# A nanobody interface with ribosome-binding factor A

The target is ribosome-binding factor A from Ilumatobacteraceae.

Target sequence: MARGRNSGGHRYPRSARVGETLREIIAEELVRIDDERLEFVTVTGIDVDNELNRAHVYFDSLAGEEGDDEIIEALNDHRTRLQSSIGKQIRAKKTPILDFQADIALRSAERIDDILREDRQRRSES

Starting nanobody, numbered sequentially along the chain: QVQLQESGGGLVQPGGSLRLSCAASGFTVSDYGMSWVRQAPGEGREWVSSIGSKRGSTYYADSVKGRFTIARDNVKNTLYLLMDSLKSDDTAVYYCARPEKYSAHNISWGQGTQVTVSS

The two are predicted to dock like this:
Amino acid sequence: MARGRNSGGHRYPRSARVGETLREIIAEELVRIDDERLEFVTVTGIDVDNELNRAHVYFDSLAGEEGDDEIIEALNDHRTRLQSSIGKQIRAKKTPILDFQADIALRSAERIDDILREDRQRRSES
Amino acid sequence: QVQLQESGGGLVQPGGSLRLSCAASGFTVSDYGMSWVRQAPGEGREWVSSIGSKRGSTYYADSVKGRFTIARDNVKNTLYLLMDSLKSDDTAVYYCARPEKYSAHNISWGQGTQVTVSS
Repeated sequence: MARGRNSGGHRYPRSARVGETLREIIAEELVRIDDERLEFVTVTGIDVDNELNRAHVYFDSLAGEEGDDEIIEALNDHRTRLQSSIGKQIRAKKTPILDFQADIALRSAERIDDILREDRQRRSES
Repeated sequence: QVQLQESGGGLVQPGGSLRLSCAASGFTVSDYGMSWVRQAPGEGREWVSSIGSKRGSTYYADSVKGRFTIARDNVKNTLYLLMDSLKSDDTAVYYCARPEKYSAHNISWGQGTQVTVSS
């Protein structure tokens, strides 16, 4: 997925800002869950509706399409925990229901290098 | 210190076979998920195959499924990629990778080994 580095617009839509926050919360909580089925997974994006009723959580993995069913099962097993973490951290009036699905659009021609570029900022030590 | 050293690449005719090796030091390969990725000239890196840490579940990109086999030897602390029915599209530098759990973006890499399939 080509997630733009934002040097552009002054303001984001409210749902887009919420989506970025939710992705970070989910990614951090996944580290704590310690589920083997999720060891190759990366959350690549979230689409949140304007009313915060649903969030579509997209993932990619180093397990290919054959790994998708196992990953979805694992994410669903932990859905309540992930939703609880969101509710606690953003103190929102309501927590969206999470719907997990593979990032099909990202997979068609994406290269692992694009993924590595996005993550390099998080790993930078200087 | 984590180190990954790939070997076993070379020049091969279409339909041929190769076995790539990745010797690991500084960690135990069975404690981590391990992957092979490749990079063709002028392109980004492409995921090829992964093997899970404990159960050893294996995963393959559609482009190599049925032709490549990922395996590891825990005694030698070594990851393998057995490549059969090689095609010109398989020409690339192949890298051994250790992705960080739950963040496939944080990856320790080897230096790569060249595979050239000459038609």

Every structure and every effect on binding described here comes from computed models of the complex, not from measurement.

## CDR1, CDR2 and their neighbours

The first variant, Val29Phe + Ser57Thr, is predicted to improve binding. Neither position 29 in CDR1 nor position 57 in CDR2 keeps a stable contact with the target before or after, so any effect is presumably indirect. The nanobody repositions: its Gly33 backbone gains a hydrogen bond to target Glu39, and its Lys54 forms a salt bridge with target Asp34. Framework Arg45 loses a backbone hydrogen bond to target Asp113, and framework Trp109 leaves target Leu116. Both mutations enter the parent sequence, the best design so far, on which the next variant is built.

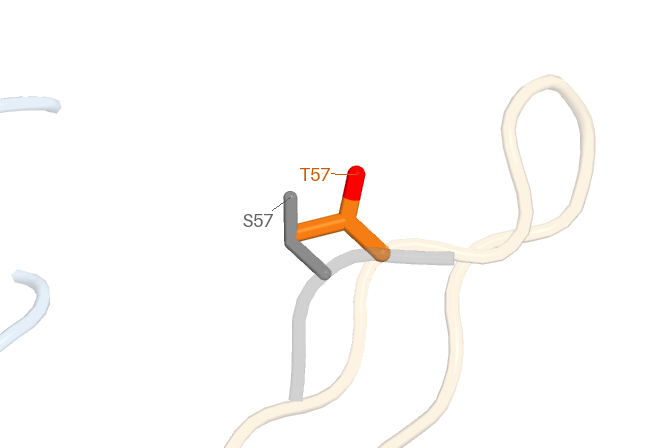
Ser57Thr, with the old side chain gray and the new one orange; target residues, blue in other close-ups, are too distant to appear. Here and below, any dashes link polar atoms that lie close in one sampled model; the text follows the consensus of the predictions, so the two can differ.

Met34Ile + Tyr59Leu is predicted to impair binding severely. In the parent, CDR1 Met34 only grazes target Phe40, whereas CDR2 Tyr59 lies against target Phe40 and Ala63 and hydrogen-bonds to target Glu70. Leucine has neither the ring nor the hydroxyl, which suggests a cause. However, the variant cannot be placed reliably on the target, and the two mutations cannot be separated.

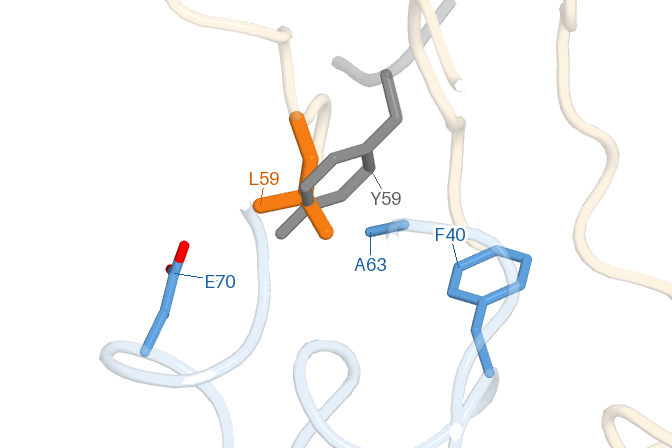
Tyr59Leu beside target Phe40, Ala63 and Glu70.

With Ser53Tyr + Tyr102Leu, predicted binding is greatly impaired. The parent's Ser53, in CDR2, hydrogen-bonds to target Glu39. Its Tyr102, in CDR3, rests on target Leu30, Val31, Leu38 and Glu39 and bonds to the target backbone at Asp34, Asp35 and Glu39. Both mutations thus alter the surroundings of one glutamate, and a ring at position 53 may crowd it, though no dependable model of the complex emerges to confirm this.

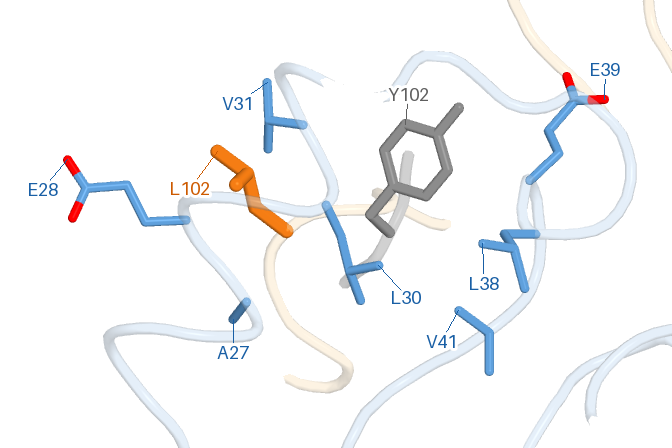
Tyr102Leu laid onto the parent's pose, near target Leu30, Val31, Leu38 and Glu39.

Ser35Val + Arg55Leu is predicted to improve binding. CDR1 Ser35 scarcely reaches target Phe40 and Leu62, while valine packs against both, matching a nonpolar side chain to a nonpolar surface. In CDR2, Leu55 makes less contact with target Glu36 than arginine did, and elsewhere nanobody Tyr102 gains a hydrogen bond to target Asp34. The valine packing is a plausible explanation, but neither mutation is tested alone. Both are carried forward.

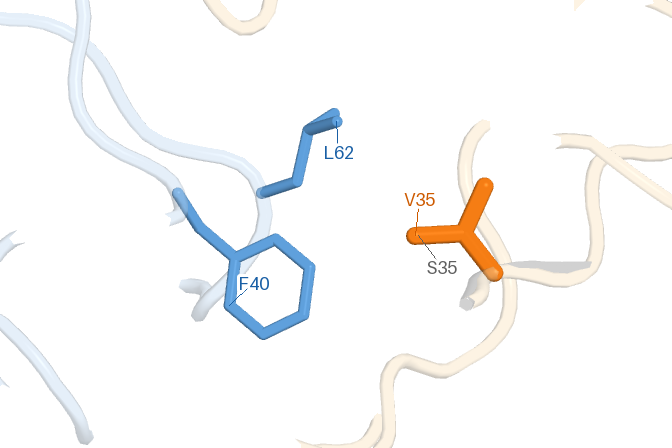
Ser35Val with target Phe40 and Leu62, the old binder laid onto the new pose.

## CDR3 along the target strand

The variant Tyr102Phe + Ala104Gln is predicted to impair binding. Phenylalanine lacks tyrosine's hydroxyl, and in the altered pose it loses the hydrogen bond to target Asp34 and packs only against target Val31. Nanobody Ala104 had fitted against target Phe40 and Leu62, with backbone hydrogen bonds to the target strand at Val41 and Thr42; glutamine merely leans on Thr42. Nanobody Ser103 and His105 lose their backbone bonds to this strand too. Disrupted main-chain pairing probably contributes, whichever mutation sets it off.

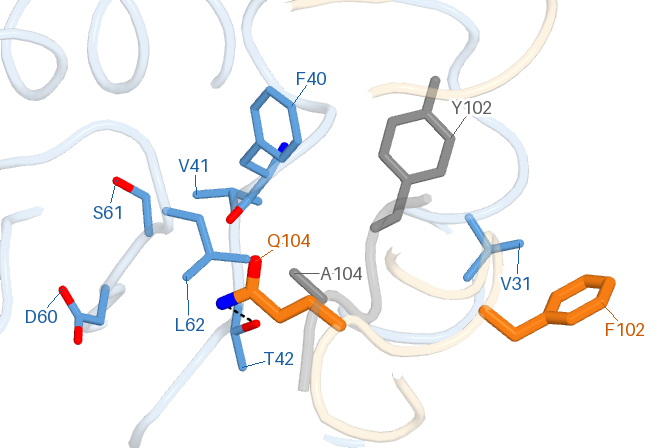
Tyr102Phe + Ala104Gln near target Val31, Phe40, Val41, Thr42 and Leu62, the old binder laid onto the new pose.

## CDR1 and the target's acidic loop

Phe29Ile, on its own, impairs predicted binding. Neither side chain has a lasting target contact, yet the nanobody moves. Its Ala104 leaves target Phe40 and Leu62, and its His105 loses a backbone bond to target Thr42. Framework Trp47 gains contact with target Ile112, and framework Arg45 bonds to target Asp113 again but approaches the like-charged target Arg120. Phenylalanine may help shape CDR1 from within, and it stays in the parent sequence.

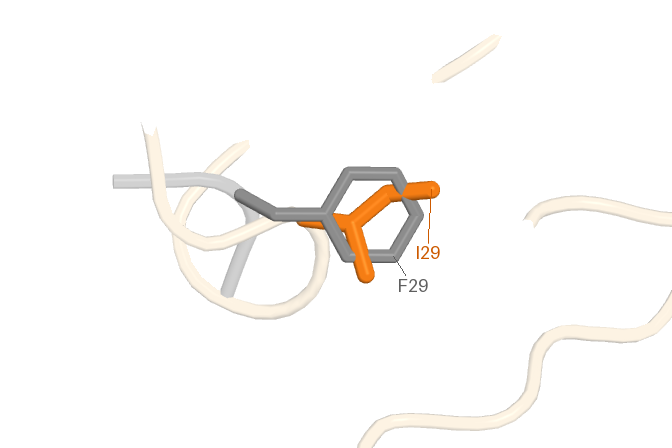
Phe29Ile, the old binder laid onto the new pose, with no target residue near enough to draw.

For Gly33Asp, the prediction is severely impaired binding. In the parent, the backbone of this CDR1 glycine hydrogen-bonds to target Glu39. The variant has no trustworthy bound arrangement, so the reason must be inferred: aspartate adds a side chain where the main chain comes close to the target, and puts negative charge beside a glutamate.

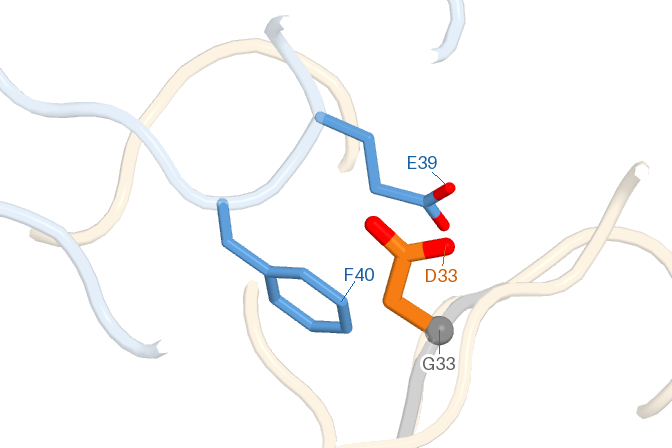
Gly33Asp laid onto the parent's pose, with target Glu39 and Phe40.

Gly33Thr + Tyr102Ala is predicted to impair binding sharply. Alanine removes the CDR3 ring that covers target Leu30, Val31 and Leu38, while threonine adds a branched side chain beside target Glu39. The modelled complex is too uncertain to show new contacts. Crowding at nanobody position 33 would fit the aspartate result, so this pair does not establish that the tyrosine is needed.

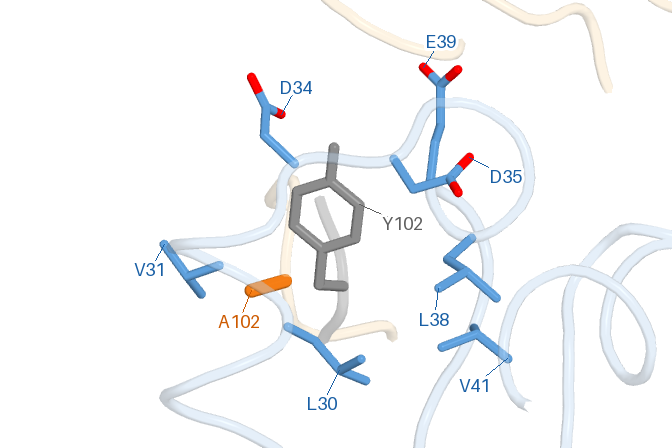
Tyr102Ala laid onto the parent's pose, near target Leu30, Val31, Asp34, Leu38 and Glu39.

Leu55Arg + Pro99Ala is predicted to impair binding. The restored CDR2 arginine looks well suited, forming salt bridges with target Glu36 and Glu70 where leucine only brushed Glu36. But CDR3 Pro99 had contacted both target Phe40 and Leu62, and alanine reaches only Phe40. As the pose changes, nanobody Tyr102 also loses target Leu30 and Asp34. The lost packing may outweigh the new charge pairs.

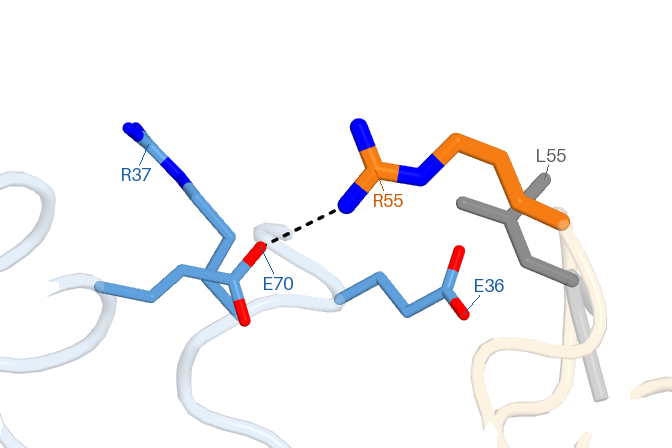
Leu55Arg with target Glu36, Arg37 and Glu70.

Combining Gly33Leu + Gly52Ala greatly impairs predicted binding. Nanobody Gly33 supplies the backbone bond to target Glu39, and Gly52 in CDR2 lightly touches target Glu39 and Phe40. With side chains added at both, no reliable docking remains. The result fits a shortage of room at position 33 but says little about position 52 alone.

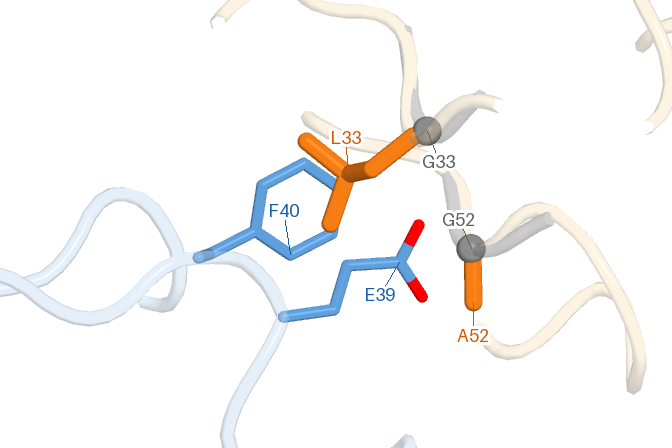
Gly33Leu + Gly52Ala laid onto the parent's pose, beside target Glu39 and Phe40.

## CDR3 position 102 and the CDR2 turn

Tyr102Gly is predicted to improve binding. Local contacts do not explain this: the tyrosine's broad packing and its hydrogen bonds to target Asp34 and Glu39 give way to glancing contact with target Ala27, Leu30, Val31 and Val41. The nanobody resettles, however. Its Arg45 gains a backbone bond to target Asp113 and contact with target Leu116, and its Thr57 hydrogen-bonds to target Glu36. In exchange, its Ser103 loses a backbone bond to target Val41, and its Ala104 leaves target Leu62. Glycine's small size or flexibility may allow a better overall fit. This variant becomes the parent sequence.

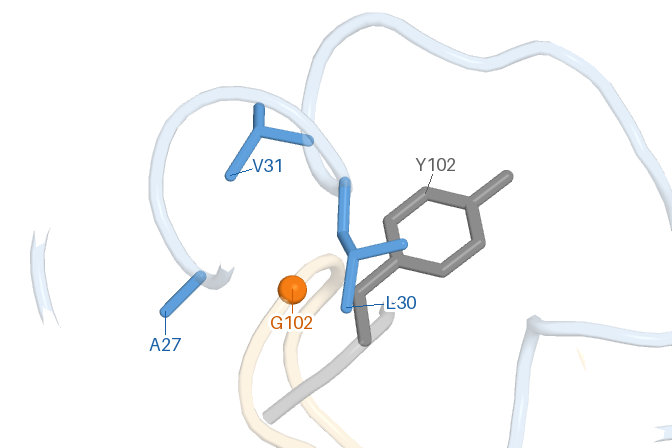
Tyr102Gly with target Ala27, Leu30 and Val31, the old binder laid onto the new pose.

In CDR2, Ile51Trp + Thr57Gly is predicted to impair binding. Tryptophan, like isoleucine, hardly reaches target Phe40. Glycine keeps the backbone bond to target Glu36 but lacks the hydroxyl that threonine offered it. The nanobody shifts so that its Lys54 engages target Val31, Ile33 and Asp34, while its Arg45 releases target Asp113 and Leu116 and its Trp47 loses a bond to the target Leu62 backbone. The trade appears unfavorable, though either mutation could drive it.

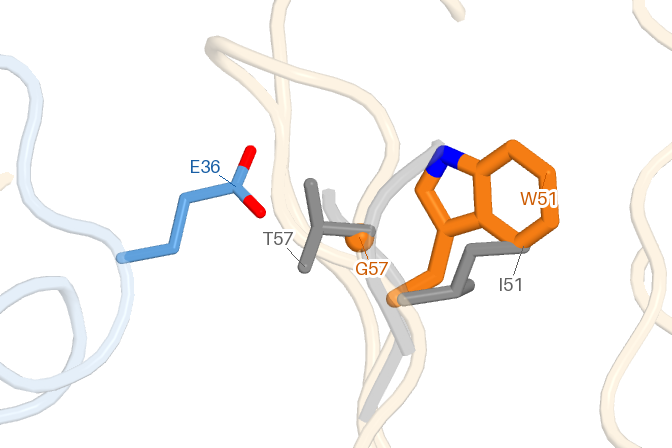
Ile51Trp + Thr57Gly with target Glu36, the old binder laid onto the new pose.

Leu55Asp + Gly102Arg brings a large predicted impairment of binding. In the current parent, Leu55 packs against target Glu36 and bonds to it through the backbone. Aspartate loses both interactions, and nanobody Lys54, Gly56 and Thr57 also lose hydrogen bonds to that glutamate, consistent with repulsion between carboxylates. Arg102 reaches target Leu30, Val31 and Leu38 and bonds to the target backbone at Ile33 and Asp35, but these additions do not rescue the variant.

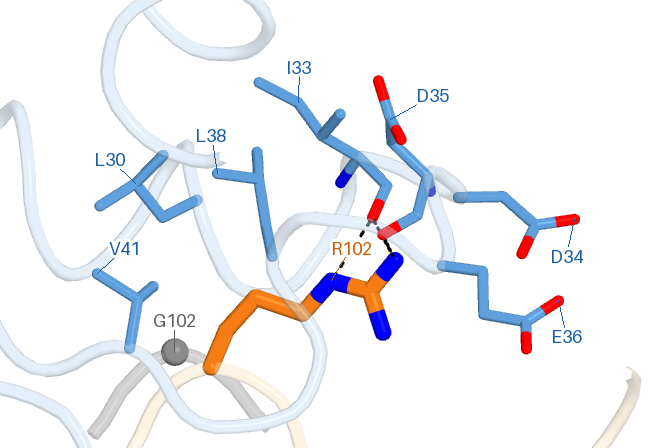
Gly102Arg near target Leu30, Ile33, Asp35 and Leu38.

Leu55Lys + Gly102Lys is predicted to impair binding strongly. Lys55 retains leucine's contacts with target Glu36, and Lys102 lies against target Val31. The nanobody moves, separating its Arg45 from target Leu116 and its Tyr59 from target Glu66, and breaking its Lys54 backbone bond to target Glu36. Contacts at the mutated sites do not account for so large a drop, but positive charge near an acidic loop is evidently no guarantee of a gain.

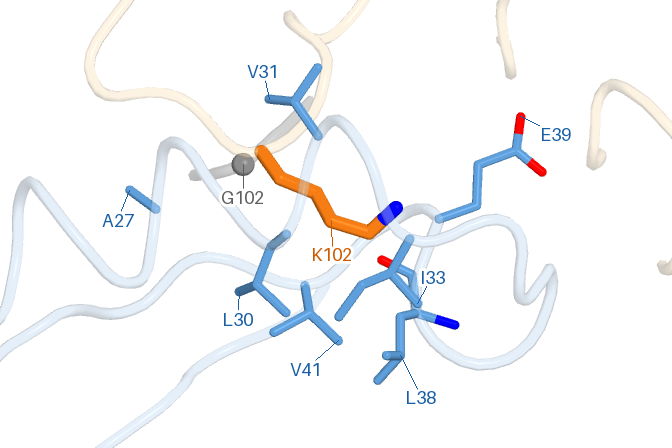
Gly102Lys near target Ala27, Leu30, Val31, Leu38 and Glu39.

## The CDR2 serines

Ser53Gln impairs predicted binding. Serine makes backbone bonds to target Glu36 and Glu39 and offers its hydroxyl to Glu39. Glutamine packs against Glu39 and keeps only the backbone bond to that residue. Nanobody Thr57 also loses a bond to target Glu36, and Tyr59 leaves target Glu66, although nanobody Ala104 regains target Leu62. Glutamine is polar but probably too long to reproduce serine's geometry.

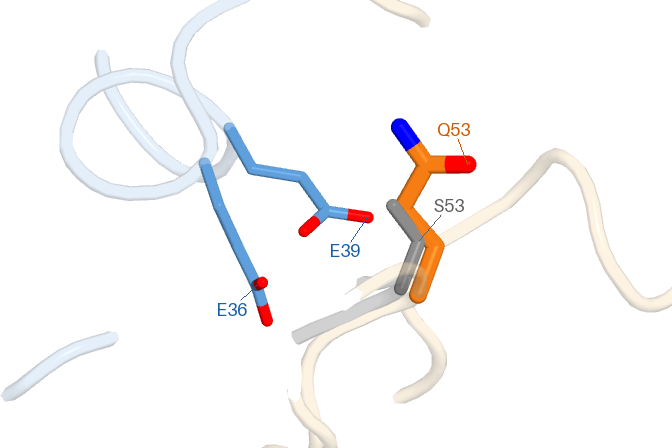
Ser53Gln with target Glu36 and Glu39.

Ser50Arg + Ile107Val is predicted to impair binding severely. CDR2 Ser50 sits against target Phe40 and hydrogen-bonds to the target Leu62 backbone; arginine touches target Phe40 and Ala63 but loses that bond. Nearby, nanobody Trp47 loses its own bond to Leu62 and its contact with target Gly64, nanobody Tyr59 leaves target Phe40, and nanobody Asp62 nears the like-charged target Glu66. In CDR3, the shorter Val107 no longer holds target Leu116. Crowding by arginine and lost packing by valine may both contribute.

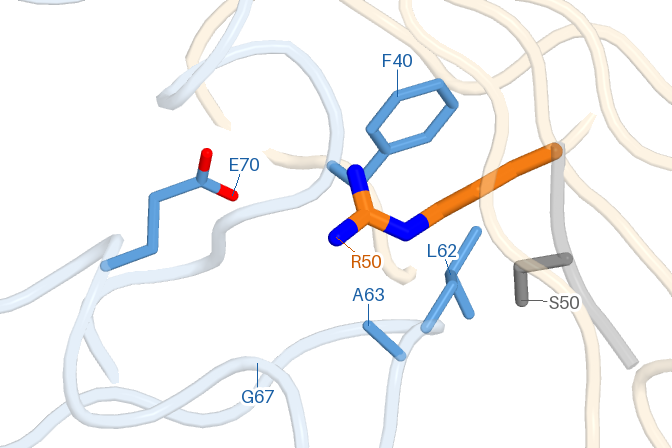
Ser50Arg with target Phe40, Leu62, Ala63, Gly67 and Glu70.

## The interface as a whole

The best design carries Val29Phe + Ser35Val + Arg55Leu + Ser57Thr + Tyr102Gly, which together are predicted to improve binding greatly over the start.

Final sequence: QVQLQESGGGLVQPGGSLRLSCAASGFTFSDYGMVWVRQAPGEGREWVSSIGSKLGTTYYADSVKGRFTIARDNVKNTLYLLMDSLKSDDTAVYYCARPEKGSAHNISWGQGTQVTVSS

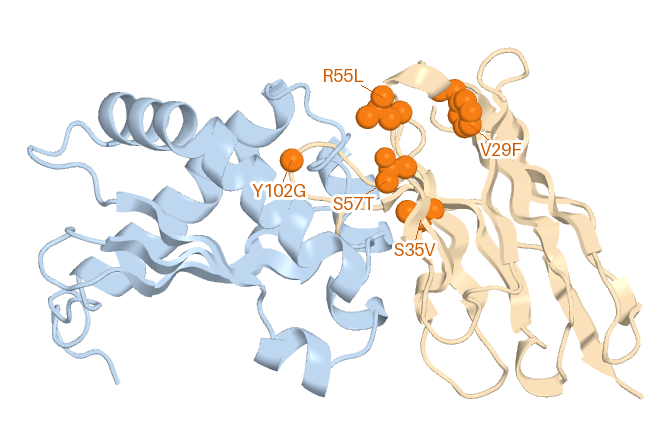
The final complex, with the target pale blue, the nanobody pale orange and side chains that differ from the start as orange spheres.

The predictions favor a binder that covers target Phe40 and Leu62 with compact nonpolar residues, here Val35 and Pro99, flanked by aromatic Trp47 and Tyr59 and a small, hydrogen-bonding Ser50. Target Glu36 and Glu39 are best met by backbone groups, from nanobody Gly33 and the CDR2 turn, and by the short hydroxyl side chains of Ser53 and Thr57. In CDR3, Ala104 and His105 bond through their backbones to the target strand at Val41 and Thr42, while nanobody Arg45, Ile107 and Trp109 gather around target Leu116.

The models also prefer glycine at nanobody position 102 and phenylalanine at position 29, apparently for their influence on the pose. They argue against adding a side chain at position 33 or lengthening the one at 53. Less certainly, because the mutations come in pairs, they disfavor bulk at 50 and 104, negative charge at 55, long basic residues at 102, and trimming the side chains at 57, 59, 99 and 107.